# Exploring an antibody interface with a RidA family protein

The target was a RidA family protein from Actinomycetota. Its binding site combined an acidic loop with a helical surface of charged and hydrophobic side chains.

Target sequence: MYLSGRTATDGDTDVLVGLGDIKAQTKQVLINLLAALELAGGTIDDIVRMRVYVTPPFSKELFAKIHEVRAEFFNKAHYPASTLVVVYQLAREGAMIEIDADAVIAQK

Starting antibody Fv: VH: QVQLVQSGAEVKKPGASVKLSCKASGYTFTDYRMNWVRQAPGQGLEWIGRIDPKDGGTSYAQKFQGRATLTADESTSTAYMELSSLRSEDTAVYFCARFYSASDYDIRAYWGQGTLVTVSS VL: DIQMTQSPSSLSASVGDRVTITCRASQSNRHWINWYQQKPGKAPKLLIYALNDLASGVPSRFSGSGSGTDFTLTISSLQPEDFATYYCQQDGVLSSTFGQGTKVEIK

The predicted pose of the binder on its target:
């Protein structure tokens, strides 16, 4: 299963959550990925790879905040493969982070 | 001010049906899903189901599938829950609730006042 | 449907105590976990949403944590107004489930 990129929009209102707040945006992006997995019969443990796209400015402090949030979602012994890149701009206004993912979901 | 106002108490016999209403005000009714939750006397909270007023999409707890029917009327901003084939075990307070949205300024859940449904012979 | 098993079913505590309530999910669904407080004759009040975020107006003595299938509500220093019943909730796109509740009583 290939999960298209998500930004920090609320699933019901389609309004960006956490404007200017990288931790709030990271959390909402991961929640949106979980929602997509639920609809397909999967869980976050089915994610095998993530790609993380962030906008400038980027720093060690910004990375640490993103990782702090991801550590709450993922088991440290079973982290998915991940690539983080800095991009010039994201399509959603105010978005600081976007994540896409690949998942392997057992059929039931 | 978000407000959910529910219909009055009901007394029913086993085998009957009941239809409860929940009138919403103070927000855009179609932007938020409406949940129904019940609580039997001295017992915990039990989720029945939810409806998206925008398109009428519903989901139900497995226990209530086939007995509960959720509807919504956008023109009156009112959600409805119908429960059929009532049994004494269905005696409970029934709530409508709008669960939280992270995009709101105030992060809160909003609950109606509850409607007591009593099922007795 | 996901099952939510809450423990203990009741506890007695004194003002100032640290109180811990646990909730176990039947499936890994760590980030839809909310916590509610309910007092007799009242509708539930949201305390914690999305695992560990405080709802508006909720005091910082309340905190949520957890991973995998195991989740915890902590009250760092119990106050007189905190004697109530507490419920965990998993709230996904397709369904929602409450734990059976934990009654916190005065000792």
């Amino acid at each position: 299963m290939y999960l298209s990129g998500r930004t920090a929009t609320d699933g019901d209102t389609d309004v960006l959550v956490g404007l200017g707040d990288i931790k709030a945006q990271t959390k909402q992006v991961l929640i949106n990925l979980l929602a997509a997995l639920e609809l397909a019969g999967g869980t976050i443990d089915d994610i095998v790879r993530m790609r993380v796209y962030v906008t400038p400015p980027f720093s060690k402090e910004l990375f640490a905040k993103i990782h702090e949030v991801r550590a709450e979602f993922f088991n440290k012994a079973h982290y998915p493969a991940s690539t983080l890149v800095v991009v010039y701009q994201l399509a959603r206004e105010g978005a600081m982070i976007e994540i896409d993912a690949d998942a392997v979901i057992a059929q039931k | 001010q978000v407000q959910l106002v529910q219909s009055g108490a009901e007394v029913k016999k086993p085998g009957a049906s009941v239809k409860l209403s929940c009138k919403a005000s103070g927000y855009t009714f179609t932007d938020y899903r409406m949940n129904w939750v019940r609580q039997a006397p001295g017992q915990g909270l039990e989720w029945i189901g939810r409806i998206d007023p925008k398109d009428g999409g519903t989901s139900y707890a497995q226990k209530f599938q086939g007995r509960a029917t959720l509807t919504a009327d956008e023109s009156t901003s009112t959600a409805y829950m119908e429960l059929s084939s009532l049994r004494s075990e269905d005696t409970a307070v029934y709530f409508c609730a709008r669960f939280y949205s992270a995009s709101d300024y105030d992060i809160r859940a909003y609950w109606g006042q509850g409607t007591l449904v009593t099922v007795s012979s | 449907d996901i099952q939510m098993t809450q423990s203990p079913s009741s506890l007695s505590a004194s003002v100032g105590d640290r109180v811990t309530i646990t909730c176990r999910a039947s499936q890994s669904n760590r980030h839809w976990i909310n916590w509610y407080q309910q007092k007799p004759g009242k509708a539930p009040k949201l305390l914690i949403y999305a695992l560990n975020d405080l709802a508006s107006g909720v005091p910082s003595r309340f905190s949520g944590s957890g991973s995998g299938t195991d989740f915890t509500l902590t009250i760092s220093s119990l106050q007189p107004e905190d004697f109530a019943t507490y419920y965990c909730q998993q709230d996904g796109v397709l369904s929602s489930t409450f734990g059976q509740g934990t009654k916190v009583e005065i000792k």

The antibody's heavy variable domain (VH) faced the loop, around target D10 to V17, while its light variable domain (VL) faced the helices. Numbering is sequential along each chain, and antibody residues carry a VH or VL label. Every structure and outcome here came from computation, and binding was never measured.

## Round 1: L to Y at VL position 94

Predicted affinity fell sharply with L to Y at VL position 94. The leucine had rested against target E38 and L39, with a backbone hydrogen bond to E38. The variant could not be placed reliably, so crowding by the larger ring was only a possible explanation.

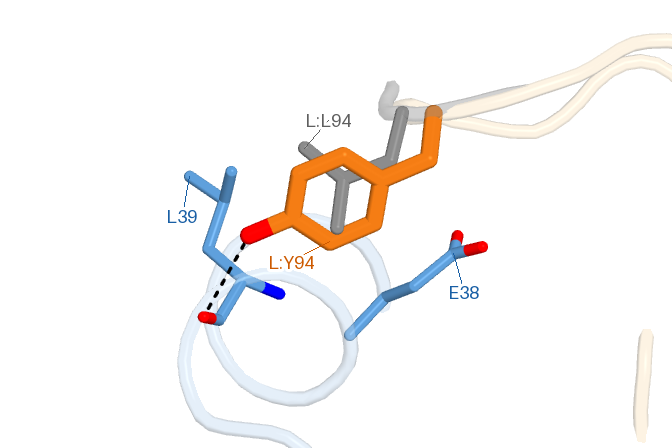
L to Y at VL position 94, with the old side chain gray, the new one orange, and target E38 and L39 blue. Only one of the repeated predictions is pictured each time, with dashes for its possible hydrogen bonds; some don't hold up in repeat predictions, and the text doesn't count them.

## Round 2: N to D at VL position 52

N to D at VL position 52 was far inferior to the starting design by the score. Asparagine had hydrogen-bonded to target K27 and E72, and the variant gave no dependable binding geometry. Aspartate lacks the amide's hydrogen bond donor, and its charge may have repelled E72.

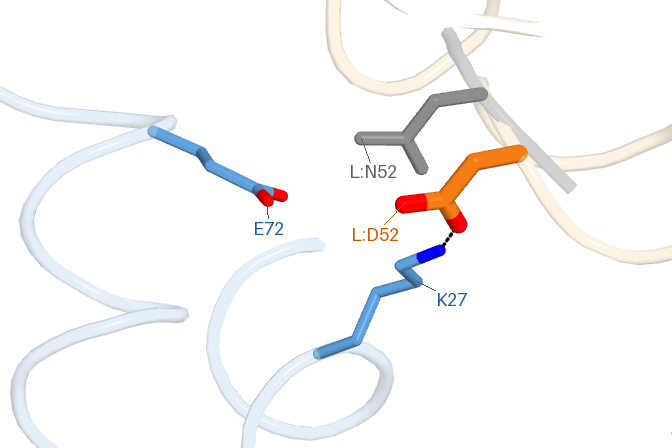
N to D at VL position 52, beside target K27 and E72.

## Round 3: A to P at VH position 102

With A to P at VH position 102, predicted affinity rose. Proline gave up alanine's backbone hydrogen bond to target D10, but packed against that residue and kept the contact with target V17. Next door, VH S103 gained backbone and side-chain hydrogen bonds to D10, perhaps because the rigid ring steadied the antibody loop. This became the best design so far.

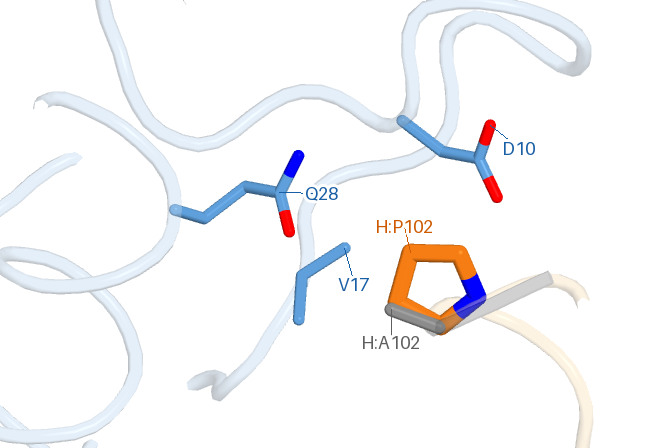
A to P at VH position 102, with target D10, V17 and Q28.

## Round 4: N to S at VL position 52

N to S at VL position 52 was expected to reduce affinity. Serine kept the hydrogen bond to target K27 but lost the one to E72. Together with the aspartate result, this suggested that asparagine's value lay in bridging both partners.

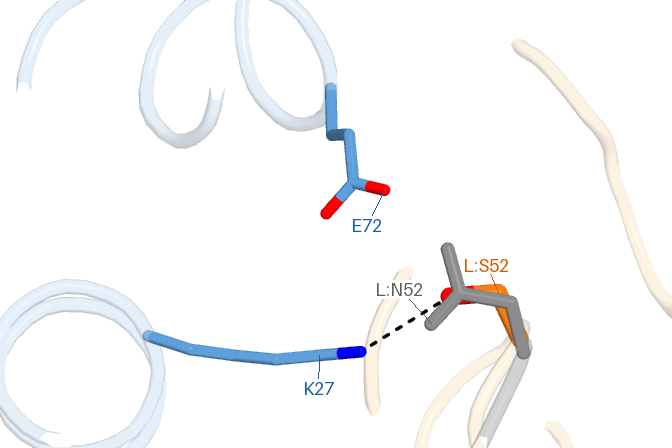
N to S at VL position 52, near target K27 and E72.

## Round 5: A to V at VL position 50, S to T at VL position 95

Pairing A to V at VL position 50 with S to T at VL position 95 lowered predicted affinity. Valine retained the backbone hydrogen bond to target K27 and added packing against K27 and I31. Threonine, like serine, only grazed target E38. Elsewhere, VL S28 gained a hydrogen bond to target D45. The added contacts did not explain the decline.

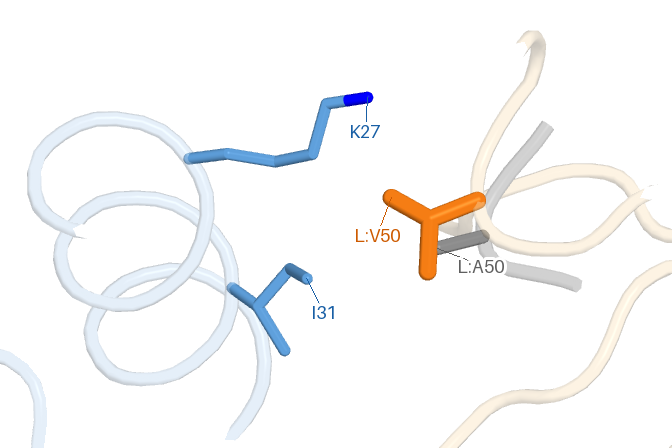
A to V at VL position 50, with target K27 and I31.

## Round 6: W to L at VL position 32

W to L at VL position 32 was superior by the score and was carried forward. Both side chains lay against target L34, so the contacts offered no clear reason. The smaller leucine may have fitted this hydrophobic patch more comfortably.

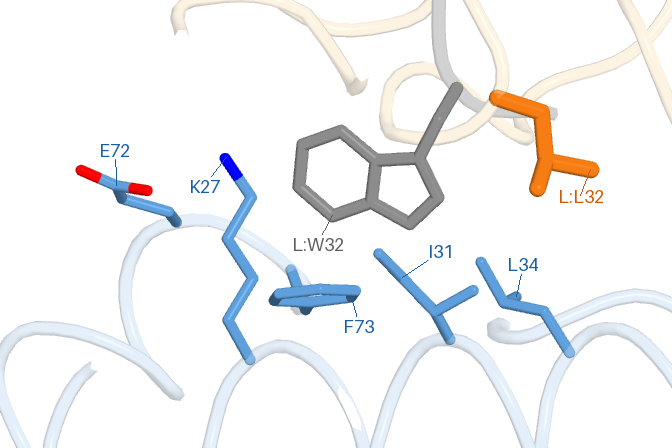
W to L at VL position 32, among target K27, I31, L34, E72 and F73.

## Round 7: D to A at VH position 31, S to R at VH position 103

Together, D to A at VH position 31 and S to R at VH position 103 were expected to reduce affinity greatly. Position 31 stayed peripheral. Arginine formed a salt bridge with target D10 but lost serine's hydrogen bonds to D10 and T13 and its packing against V15. VH S101 also lost its bond to D10, and VH Y32 its packing against T13. The disrupted network was the likelier cause, though neither substitution was tested alone.

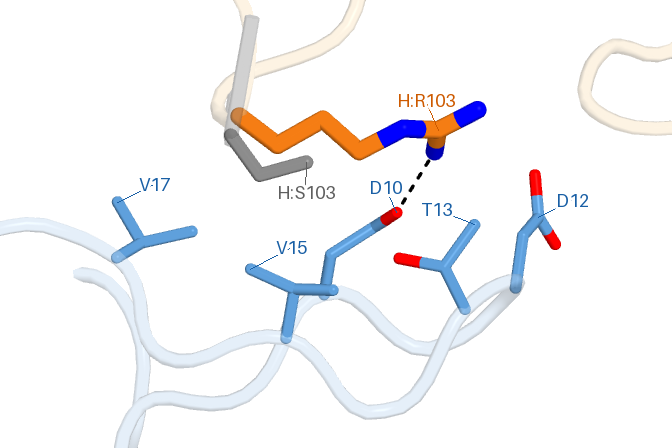
S to R at VH position 103, with target D10, D12, T13, V15 and V17.

## Round 8: H to W at VL position 31

H to W at VL position 31 left predicted affinity essentially unchanged. Tryptophan exchanged histidine's hydrogen bond and packing with target E72 for packing against target I31, while still touching F73. The trade apparently balanced out, and histidine stayed.

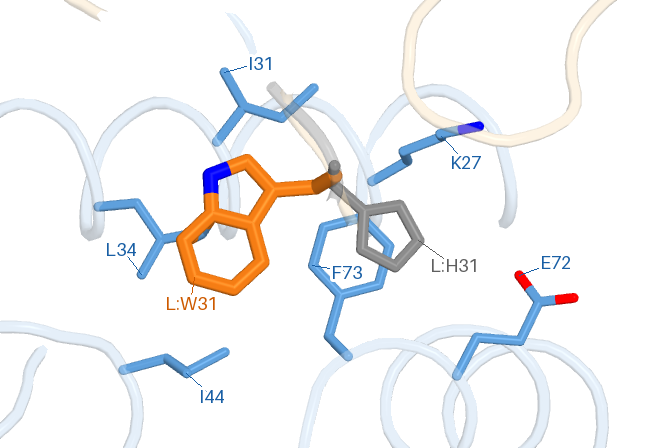
H to W at VL position 31, with target residues including I31, E72 and F73.

## Round 9: P to T at VH position 102, S to R at VL position 28

Predicted affinity fell when P to T at VH position 102 accompanied S to R at VL position 28. Threonine hydrogen-bonded to target D10 and Q28, where proline had packed, and arginine turned a faint contact with target D45 into a salt bridge. However, VH S103 lost the bonds to target D10 that had arrived with proline. That loss may have outweighed the gains, although the two substitutions could not be separated.

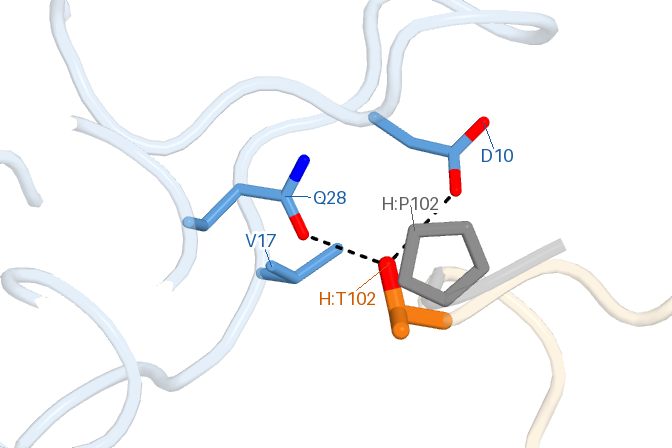
P to T at VH position 102, beside target D10, V17 and Q28.

## Round 10: D to V at VL position 53, L to M at VL position 94

The combination of D to V at VL position 53 and L to M at VL position 94 was far inferior by the score. Methionine preserved leucine's contacts with target E38 and L39, whereas uncharged valine could not replace aspartate's salt bridge to target K27. This pointed to position 53 without isolating it.

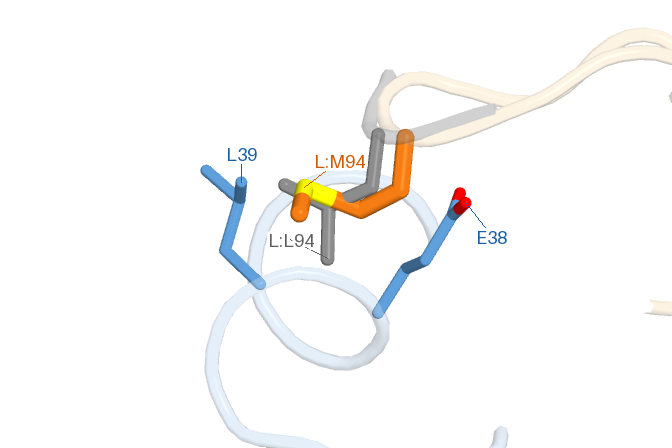
L to M at VL position 94, with target E38 and L39.

## Round 11: G to R at VL position 92

Predicted affinity held about level after G to R at VL position 92. Glycine had scarcely reached target E38, while arginine packed against it and formed a salt bridge. The cost of desolvating and ordering a long charged side chain may have cancelled the benefit. Glycine was retained.

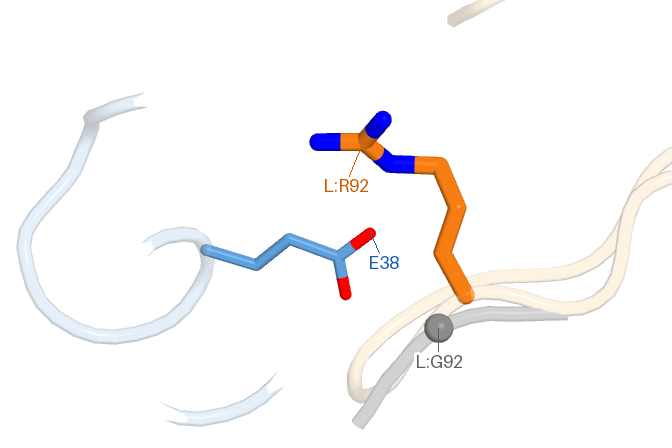
G to R at VL position 92, next to target E38.

## Round 12: Y to H at VH position 32, D to N at VH position 106

Y to H at VH position 32 plus D to N at VH position 106 was expected to enhance affinity, and both joined the best design so far. Histidine only brushed target T13, where tyrosine had packed, and neither residue at position 106 made lasting contact with the target. The contacts left the gain unexplained, and credit belonged to the pair.

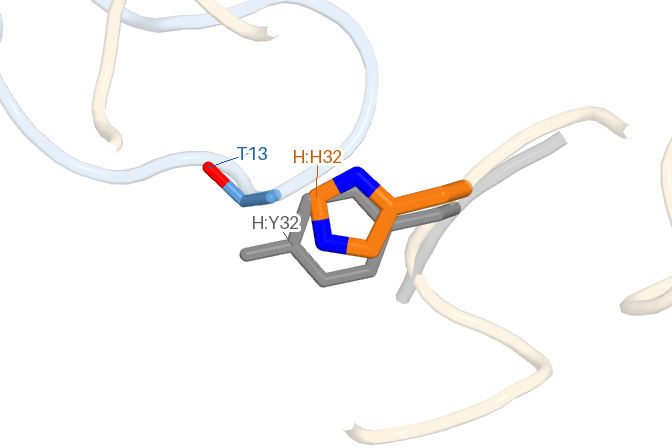
Y to H at VH position 32, near target T13.

## Round 13: D to K at VH position 31, Y to P at VH position 100

The design with D to K at VH position 31 and Y to P at VH position 100 was inferior by the score. Position 31 still only skimmed target D12 and T13, and position 100 had no persistent target contact before or after. Direct contacts gave no explanation, though proline might have strained the antibody loop.

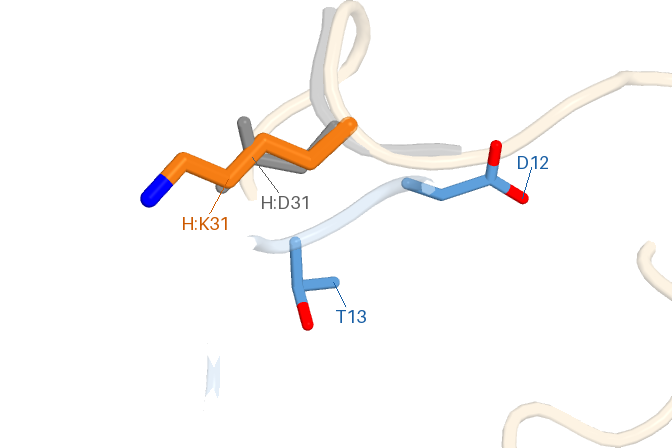
D to K at VH position 31, with target D12 and T13.

## Round 14: R to E at VL position 30

R to E at VL position 30 brought predicted affinity down. Arginine had lightly touched target L34, I44 and F73, while glutamate held no stable contact. A negative charge may have been unwelcome near target D45 and E72.

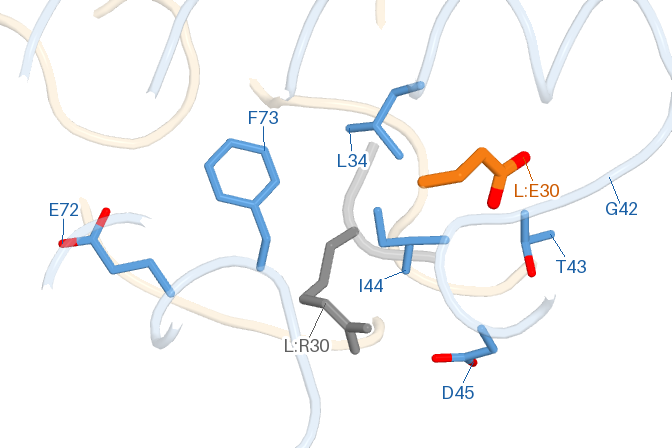
R to E at VL position 30, with target residues including L34, I44, D45, E72 and F73.

## Round 15: D to K at VL position 53

A steep fall in predicted affinity followed D to K at VL position 53. Aspartate had formed a salt bridge with target K27, and the lysine variant yielded no trustworthy complex. As with valine, losing that pairing probably mattered, here with possible repulsion between two lysines.

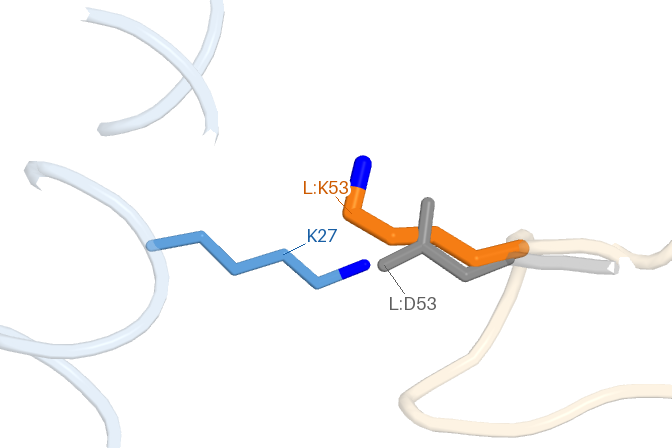
D to K at VL position 53, overlaid on the earlier design's pose beside target K27.

## Round 16: R to E at VH position 33

R to E at VH position 33 was expected to reduce affinity. Arginine's salt bridge with target D12 gave way to two negative charges close together. A new hydrogen bond from VL R30 to the backbone of target E72 apparently could not compensate.

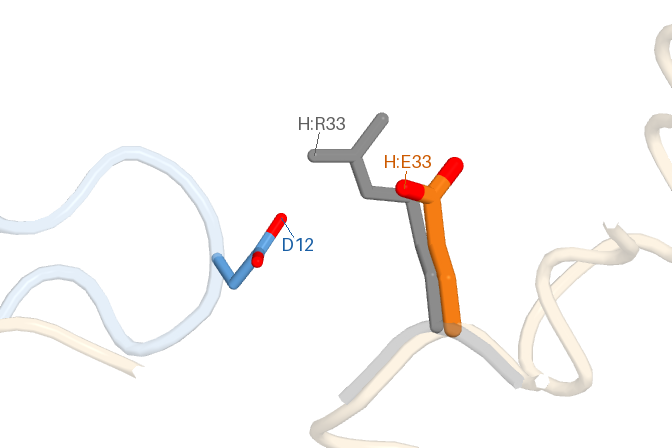
R to E at VH position 33, beside target D12.

## The resulting design

The overall best design came from round 12 and was far superior to the start by the score, with a confidently predicted interface. In VH it carried Y to H at position 32, A to P at position 102 and D to N at position 106. In VL it carried W to L at position 32.

Final sequence: VH: QVQLVQSGAEVKKPGASVKLSCKASGYTFTDHRMNWVRQAPGQGLEWIGRIDPKDGGTSYAQKFQGRATLTADESTSTAYMELSSLRSEDTAVYFCARFYSPSDYNIRAYWGQGTLVTVSS VL: DIQMTQSPSSLSASVGDRVTITCRASQSNRHLINWYQQKPGKAPKLLIYALNDLASGVPSRFSGSGSGTDFTLTISSLQPEDFATYYCQQDGVLSSTFGQGTKVEIK

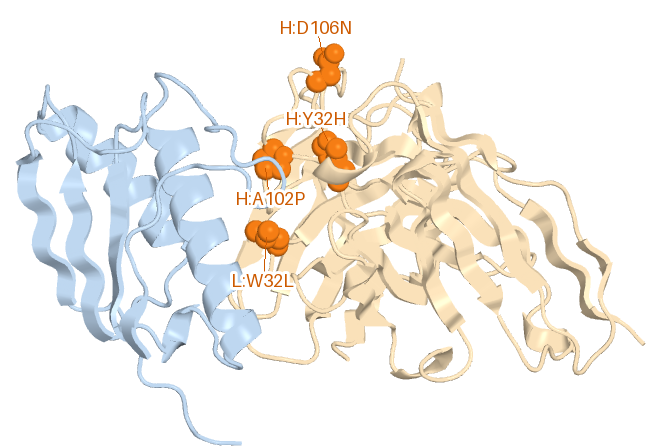
The whole final complex, with the target pale blue, the antibody pale orange, and side chains that differ from the start as orange spheres.

## What this target wants from a binder

At the acidic loop, the predictions favored a rigid VH P102 between the small hydroxyl side chains of VH S101 and S103, both hydrogen-bonded to target D10. They also favored a positive VH R33 opposite target D12.

On the helices, they favored an acidic VL D53 paired with target K27, and the amide of VL N52 bridging target K27 and E72. Aliphatic side chains supplied the packing: VL L32 against target I31, VL V93 against target A35 and L39, and VL L94 against target E38 and L39.

The predictions argued against charge reversals at VH R33, VL R30 and VL D53, against tyrosine at VL position 94, and against adding contacts at the expense of the hydrogen bonds between VH S103 and target D10.